Q: The target is the alpha-helical domain of a SpoOB-type sensor kinase from Alicyclobacillus, and the binder is a 64-residue minibinder.

Target sequence: MNELECLGALRAHRHEVMNALQVVKGYLQLKRVDQAERALDRLSDRLADFARLQGAVAPEEADILWCAITLGRVRIQRWTTGVCRTVAQVRAVCALLRAVESCAAAGGIDEVRVSAGAEGGDVWLRIAPVMGADDGPEGQRSRDWWHTVQQETARPGVRWEPAEGGARVVRVTG

Starting design: MEEKKKKEKIWEKIFKIFNFQDIVSEAKKAKEKGSSRAKEIEKALEELEEEIEKELEEIVEILE

Co-folded model of the target and the binder:
């Protein structure tokens, strides 16, 4: 990303952090101190995820961090250093994450957990939406959401596989 | 070379934006010290806002 795009991403991140702080302030104004504390914990955990990601990405993967800080629902919880070997893989992963973010917003999913790794030159991402207990991994809402996600991310070199716990793995070929 | 150092400086400041766990940890210690939790949370919010604004301003100066 160029310098202007990086600044835009930082300003988007600032907006997200300030919104989260407003939630904490709102709970304090309602005298709901326990909820304020939990909201602050959630923000702290989110920032810790970003710090961990920043430490894990290689210099060639810097755009992964720039992308991630603009995402309000997608949380990258694990990144192995050197997951992406090419600029094309970095761009493909960013596009996937943005599509998942958009689908999460449209589907009313507040959090999608992501882990990443490499295998045989391919990048894999484990995508795990946080669904309500009644929906379950085999519920109709979950199936509809996954259908949409796979439709919106369809492109050469991108392959979806099922995984446990209502998650799915997407692979990006090298 | 100058462009590489500029990017490294920005990268370090971004790390500071993500690394506010100390501020949050102090707010959580209020339970243990008998301080008002609401007051300590408000203090943490003000510190986070100030640090984010400060680091963003410095990054803008580097980019310009």
């Amino acid at each position: 990303m160029n310098e202007l795009e990086c600044l835009g991403a930082l300003r988007a991140h600032r907006h997200e952090v300030m919104n989260a702080l407003q939630v904490v302030k709102g709970y304090l104004q309602l005298k709901r101190v326990d909820q304020a504390e939990r909201a602050l914990d959630r923000l702290s955990d989110r920032l810790a995820d970003f710090a961990r990601l920043q430490g894990a990405v290689a210099p060639e993967e810097a755009d992964i961090l720039w992308c991630a800080i603009t995402l309000g629902r997608v949380r990258i919880q694990r990144w192995t250093t050197g997951v992406c070997r090419t600029v094309a893989q970095v761009r493909a992963v960013c596009a996937l994450l943005r599509a998942v973010e958009s689908c999460a917003a449209a589907g009313g999913i507040d959090e999608v957990r992501v882990s990443a790794g490499a295998e045989g030159g391919d990048v894999w991402l484990r995508i795990a939406p946080v669904m309500g207990a009644d929906d379950g991994p085999e519920g109709q809402r979950s199936r509809d959401w996954w259908h949409t996600v796979q439709q919106e991310t369809a492109r050469p070199g991108v392959r979806w596989e099922p995984a446990e716990g209502g998650a799915r793995v997407v692979r990006v070929t090298g | 070379m100058e462009e590489k150092k500029k990017k490294e400086k920005i990268w370090e400041k971004i790390f500071k934006i993500f690394n506010f766990q100390d501020i949050v940890s102090e707010a959580k210690k209020a339970k243990e010290k008998g301080s008002s939790r609401a007051k300590e949370i408000e203090k943490a919010l003000e510190e986070l806002e100030e640090e984010i604004e400060k680091e963003l301003e410095e990054i803008v100066e580097i980019l310009e």

How does this design sit on the target?

A: Every structure and binding effect here is a model prediction, not an experimental finding. The binder has three helices. On the first, Trp11 and Phe18 lie against a largely nonpolar patch that includes the target's Phe50, Ala62 and Leu65. The second meets the target around Leu40 and Ser44, and the third runs along the target's first helix, from Glu3 to Leu28. Each trial is compared with the parent, the best design so far.

Q: The first trial is I52W. Ile52, on the binder's third helix, rests against the target's Val17 and Met18. Is the variant predicted to be less sticky?

A: Yes, less sticky. It has no reliable modelled placement, so its contacts are unknown. Tryptophan's broad double ring may be too bulky for this spot.

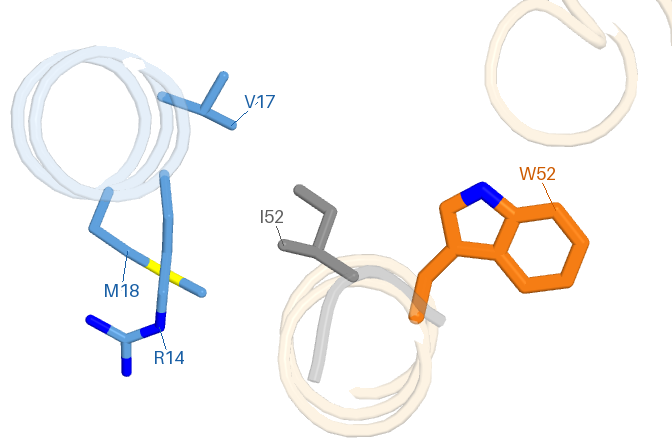
I52W overlaid on the parent's pose near the target's Arg14, Val17 and Met18, with the old side chain gray, the new one orange and target residues blue. Each close-up shows one of several predicted models, with close polar atoms joined by dashes; the text goes by what most predictions agree on, which may be fewer bonds.

Q: L48I and E49W come together on the same helix. Both old residues touch the target's Leu21, and Glu49 forms a salt bridge with its Lys25. Might this variant be expected to bind more poorly?

A: Yes, poorer binding is expected, and the pose is uncertain. Tryptophan cannot form that salt bridge, and isoleucine branches closer to the backbone than leucine. Either could be responsible.

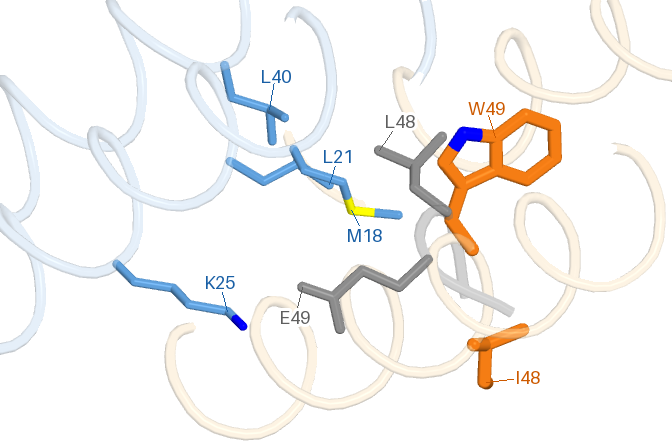
L48I and E49W overlaid on the parent's pose, with the target's Met18, Leu21, Lys25 and Leu40.

Q: The binder's Glu3, on its first helix, sits near the like-charged Glu3 of the target, while Ala27, on its second, makes no lasting contact. Assume E3D and A27V are introduced. Is binding predicted to drop?

A: Yes, it is predicted to drop, with no dependable pose to show why. Aspartate keeps the negative charge, and both new residues generally suit helices less well than those they replace.

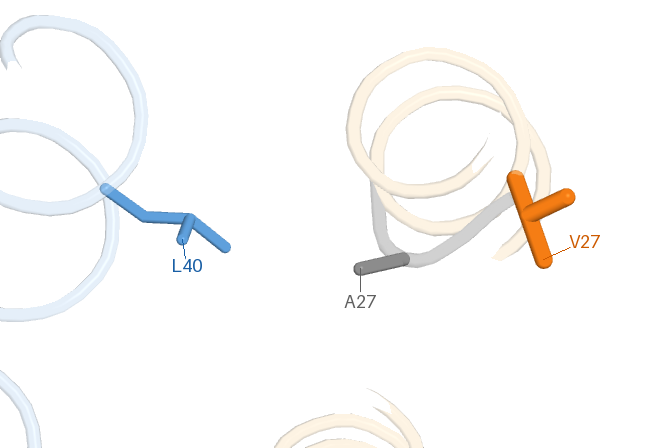
A27V overlaid on the parent's pose beside the target's Leu40.

Q: I52Y returns to the binder's isoleucine lying against the target's Val17 and Met18. Does it strengthen predicted binding?

A: Yes, by a large margin. Tyr52 keeps those contacts, extends to the target's His13 and Arg14, and hydrogen-bonds to His13 and the backbone of Arg14. Elsewhere, the binder's Leu63 gains the target's Cys6, while its Glu42 eases away from Leu28. Since tryptophan fares worse here, size alone is an unlikely explanation: the site seems to suit a slimmer ring with a hydroxyl. This variant becomes the parent.

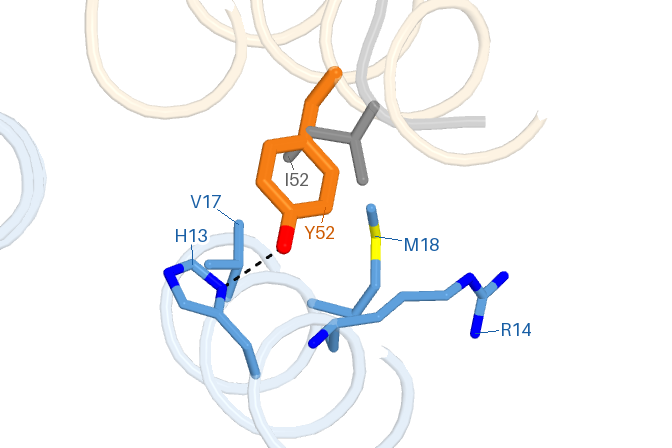
I52Y among the target's His13, Arg14, Val17 and Met18.

Q: I41L and E49D both alter the third helix. Ile41 touches the target's Leu28 and Glu37; Glu49 lies along its Met18 and Leu21 and pairs with Lys25. Do these mutations hurt predicted binding?

A: Yes, badly, and the model cannot place the variant with confidence. Aspartate may be too short to reach Lys25, or leucine may fit less well than isoleucine. The trial does not separate them.

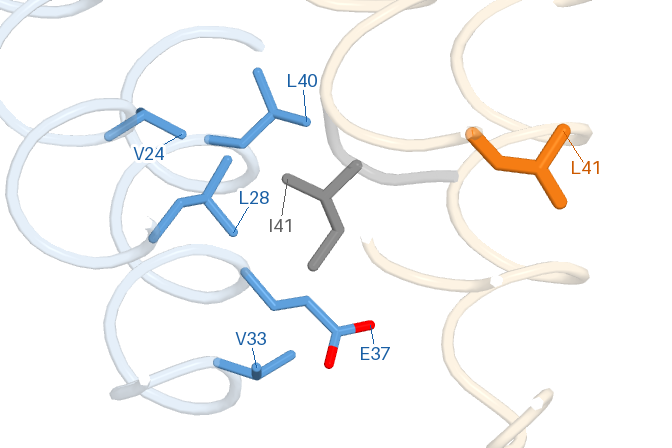
I41L overlaid on the parent's pose, with the target's Val24, Leu28, Val33, Glu37 and Leu40.

Q: E49R changes only that glutamate, the partner of the target's Lys25. Is this variant predicted to be the better binder?

A: No, it is predicted to be far worse. Arg49 still lies along the target's Met18 and Leu21, but the salt bridge is gone. Placing a positive charge near Lys25 probably explains the loss.

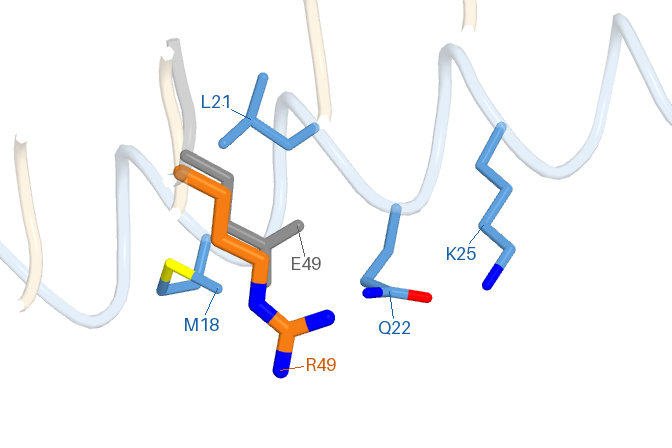
E49R beside the target's Met18, Leu21, Gln22 and Lys25.

Q: L63V and E64Y alter the binder's tail. Leu63 contacts the target's Glu3, Cys6 and Leu7, and Glu64 touches Leu7 and forms a salt bridge with Arg11. Does the modelled binder become less sticky?

A: Yes, less sticky. Val63 meets the target's Glu3 and Leu4, and Tyr64 meets Leu4. Their hold on Cys6, Leu7 and Arg11 disappears, as does the salt bridge from the binder's Lys6 to the target's Glu3. Gains elsewhere, such as the binder's Trp11 reaching Trp66, apparently do not compensate.

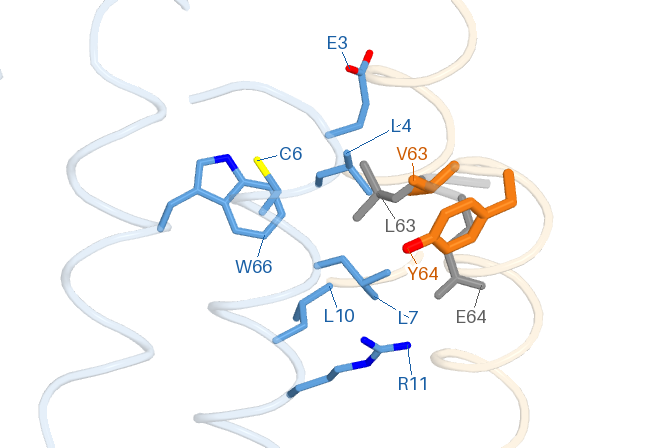
L63V and E64Y with the target's Glu3, Leu4, Cys6, Leu7, Leu10, Arg11 and Trp66.

Q: Take E42L with E53V, on the third helix. Glu42 only grazes the target's Leu28, while Glu53 pairs with its Arg14 and touches Met18. Might poorer binding be expected?

A: Yes, much poorer, with no trustworthy pose. Valine cannot balance the charge of Arg14, which is a plausible cause, though E42L may contribute.

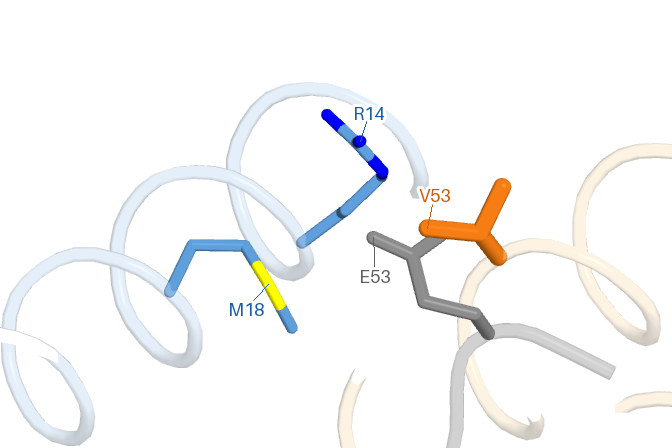
E53V beside the target's Arg14 and Met18.

Q: Assume E53D and I59W are introduced, replacing that same partner of Arg14 and an isoleucine farther along the helix that rests on the target's Leu10. Is binding predicted to drop?

A: Yes, it is predicted to drop sharply, and the placement is again uncertain. Aspartate keeps the charge but shortens the reach, and tryptophan may crowd Leu10. Neither can be singled out.

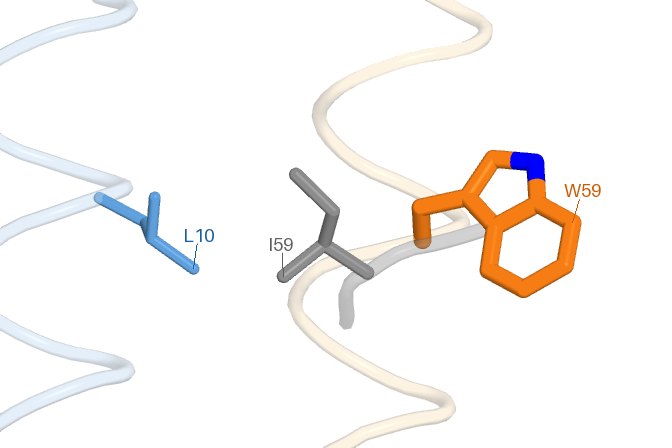
I59W overlaid on the parent's pose next to the target's Leu10.

Q: The binder's Leu45, on the third helix, contacts the target's Leu21, Val24 and Lys25. Does L45I strengthen binding in the model?

A: No, predicted binding stays about the same. Ile45 keeps those neighbours and adds the target's Leu40, suggesting that either nonpolar shape fits. The parent keeps leucine.

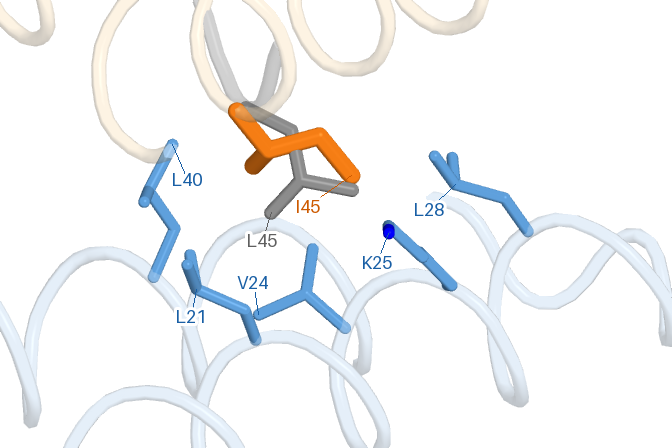
L45I among the target's Leu21, Val24, Lys25, Leu28 and Leu40.

Q: Q21R is combined with E49R. Gln21, on the binder's second helix, touches the target's Ala48, and Glu49 pairs with its Lys25. Does the combination hurt predicted binding?

A: Yes, severely. Arg21 just brushes the target's Ser44, and Arg49 retains Met18 and Leu21 without the salt bridge. E49R alone brings a large predicted loss, so it could account for this one.

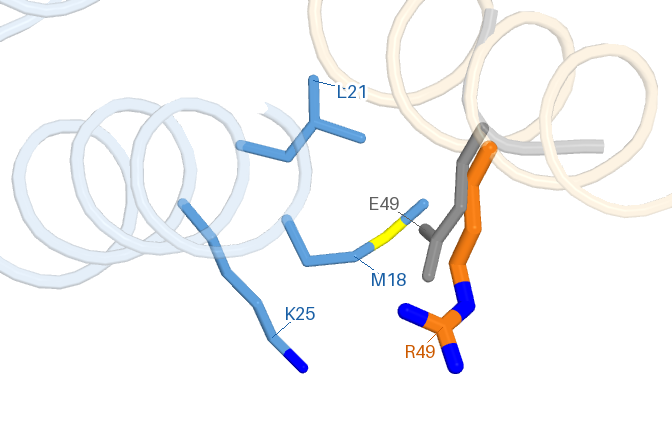
E49R with the target's Met18, Leu21 and Lys25.

Q: The binder's Val24, on the second helix, sits against the target's Leu40 and Ser44. Is V24F predicted to make the better binder?

A: No, it is predicted to be comparable. The ring also reaches the target's Leu43 and Leu47, while the binder's Gln21 loses Ala48. There seems to be room for a larger residue but little reward, and the mutation is not kept.

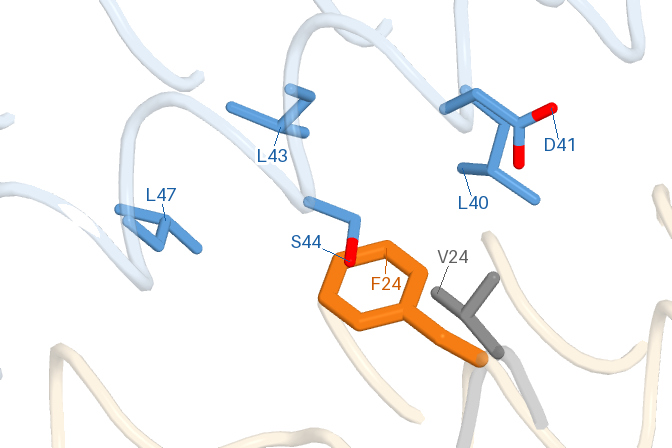
V24F near the target's Leu40, Asp41, Leu43, Ser44 and Leu47.

Q: L48F replaces the third-helix leucine that touches the target's Leu21. Is the binder predicted to become less sticky?

A: No, about equally sticky. Phe48 adds the target's Val17 and Leu47. The binder's Phe20 gains Leu40, Leu43 and Ser44, while its Phe18 loses His13. The rearrangement brings no clear predicted benefit, so the parent stands.

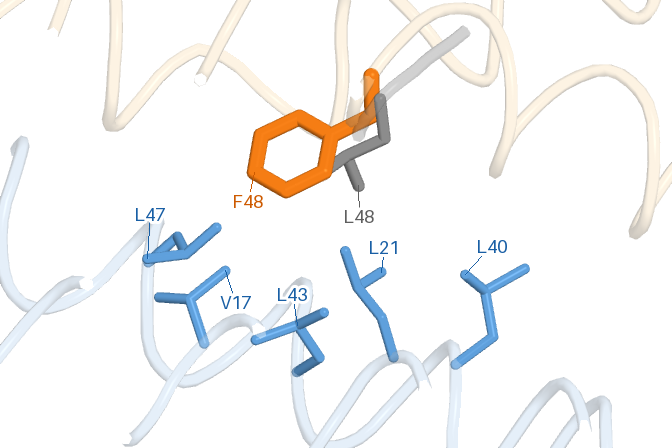
L48F among the target's Val17, Leu21, Leu40, Leu43 and Leu47.

Q: V24I comes with L56Y. The binder's Val24 contacts the target's Leu40 and Ser44, and Leu56, on the third helix, contacts its Leu10 and Arg14. Might this variant be expected to bind more poorly?

A: No, it is expected to bind better. Ile24 keeps the same neighbours, and Tyr56 adds the target's Arg11. The binder's Phe18 trades Leu47 for Gln54, its Gln21 leaves Ala48, and its Lys31 loses a salt bridge with Glu37. An aromatic ring can lie well against arginine side chains, which may help, but neither mutation is tested alone. Both pass into the new parent.

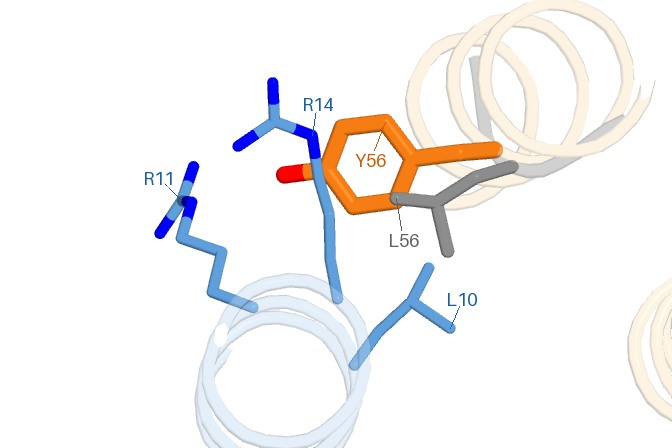
L56Y beside the target's Leu10, Arg11 and Arg14.

Q: Phe20, on the binder's second helix, has only glancing contact with the target's Leu47. Assume F20Y is introduced. Is binding predicted to drop?

A: No, it is predicted to stay level. Tyr20 is just as marginal, although the binder's Phe18 regains Leu47. The hydroxyl apparently finds no target partner, and the parent is unchanged.

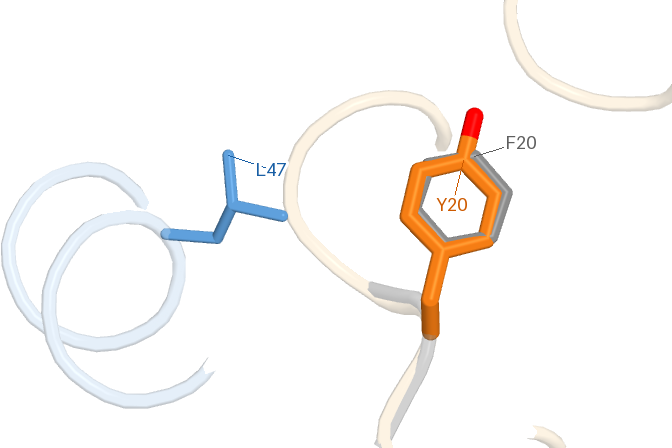
F20Y near the target's Leu47.

Q: L48F is tried on the parent that now carries Ile24 and Tyr56, where Leu48 still touches the target's Leu21. Does it strengthen predicted binding?

A: No, predicted binding gets much weaker. Phe48 contacts the target's Val17, Leu21, Leu43 and Leu47, but the binder's Tyr52 loses its hydrogen bond to the Arg14 backbone. Perhaps the ring nudges Tyr52 in this setting. The same mutation is neutral on the previous parent, so its effect appears to depend on the surrounding residues.

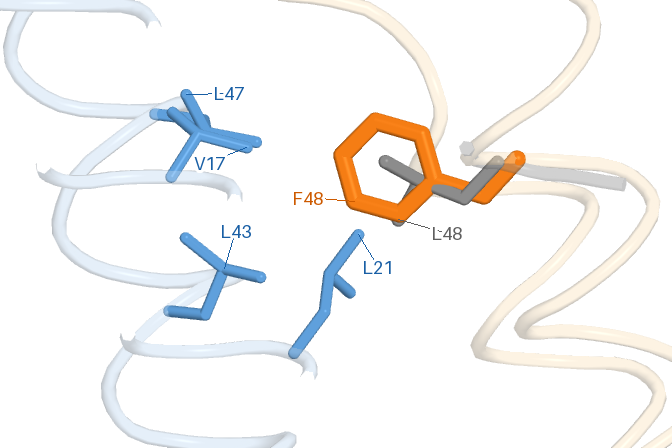
L48F with the target's Val17, Leu21, Leu43 and Leu47.

Q: L45V is paired with L48F. In the parent, Leu45 touches the target's Val24 and Lys25, and Leu48 its Leu21. Does the pair hurt predicted binding?

A: Yes, though less than L48F alone. Val45 keeps its neighbours and adds the target's Leu21, while Phe48 meets Val17, Leu21 and Leu47. The smaller valine may ease crowding around the ring, but the contacts do not explain the remaining loss.

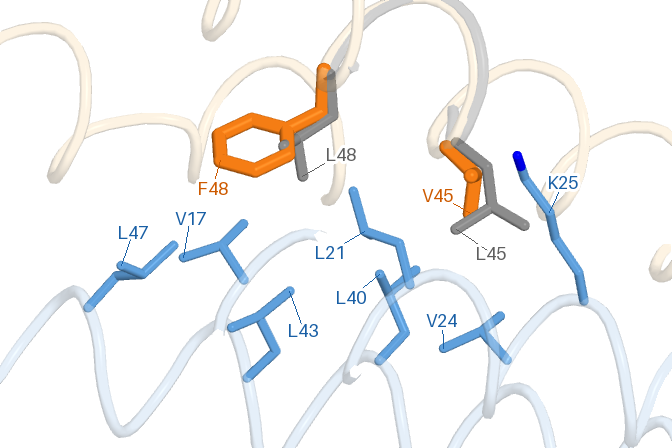
L45V and L48F among the target's Val17, Leu21, Val24, Lys25, Leu40, Leu43 and Leu47.

Q: Which design is best overall?

A: The one carrying V24I, I52Y and L56Y. It is predicted to bind far better than the starting design, and its interface is modelled with confidence.

Final design: MEEKKKKEKIWEKIFKIFNFQDIISEAKKAKEKGSSRAKEIEKALEELEEEYEKEYEEIVEILE

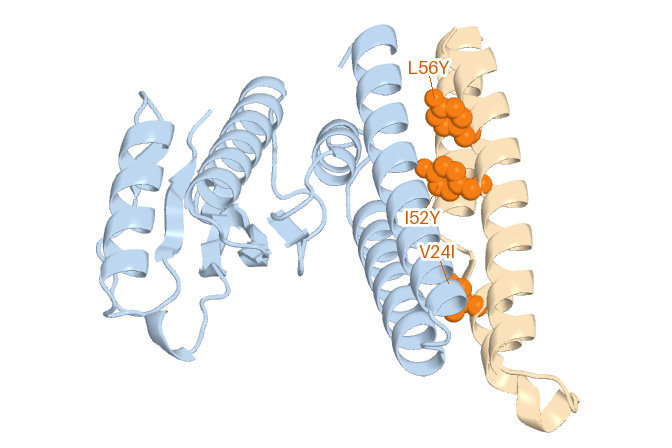
The final complex, with the target pale blue, the binder pale orange and the side chains that differ from the start as orange spheres.

Q: What does this target want from a binder?

A: The predictions favor a helix that matches both the nonpolar and polar groups along the target's first helix. The clearest gain is tyrosine at binder position 52, covering Val17 and Met18 while hydrogen-bonding to His13 and Arg14. Tyrosine at 56, beside Arg11 and Arg14, is favored together with isoleucine at 24. Glutamate is preferred at 49, facing Lys25, and probably at 53, facing Arg14, though that position changes only in paired mutations.

Medium-sized aliphatic residues at binder positions 41, 45, 48, 59 and 63 complete that face. The binder's Trp11 and Phe18 cover the patch around the target's Leu65, and its Lys28 and Arg37 pair with acidic target residues, but none of these is varied.

The predictions disfavor positive charge at 49, tryptophan at 52, phenylalanine at 48 in the final design, and the paired mutations that shorten or remove the glutamates at 49, 53 and 64. Positions 20, 24 and 45 tolerate some substitution, but touching more of the target does not by itself improve predicted binding.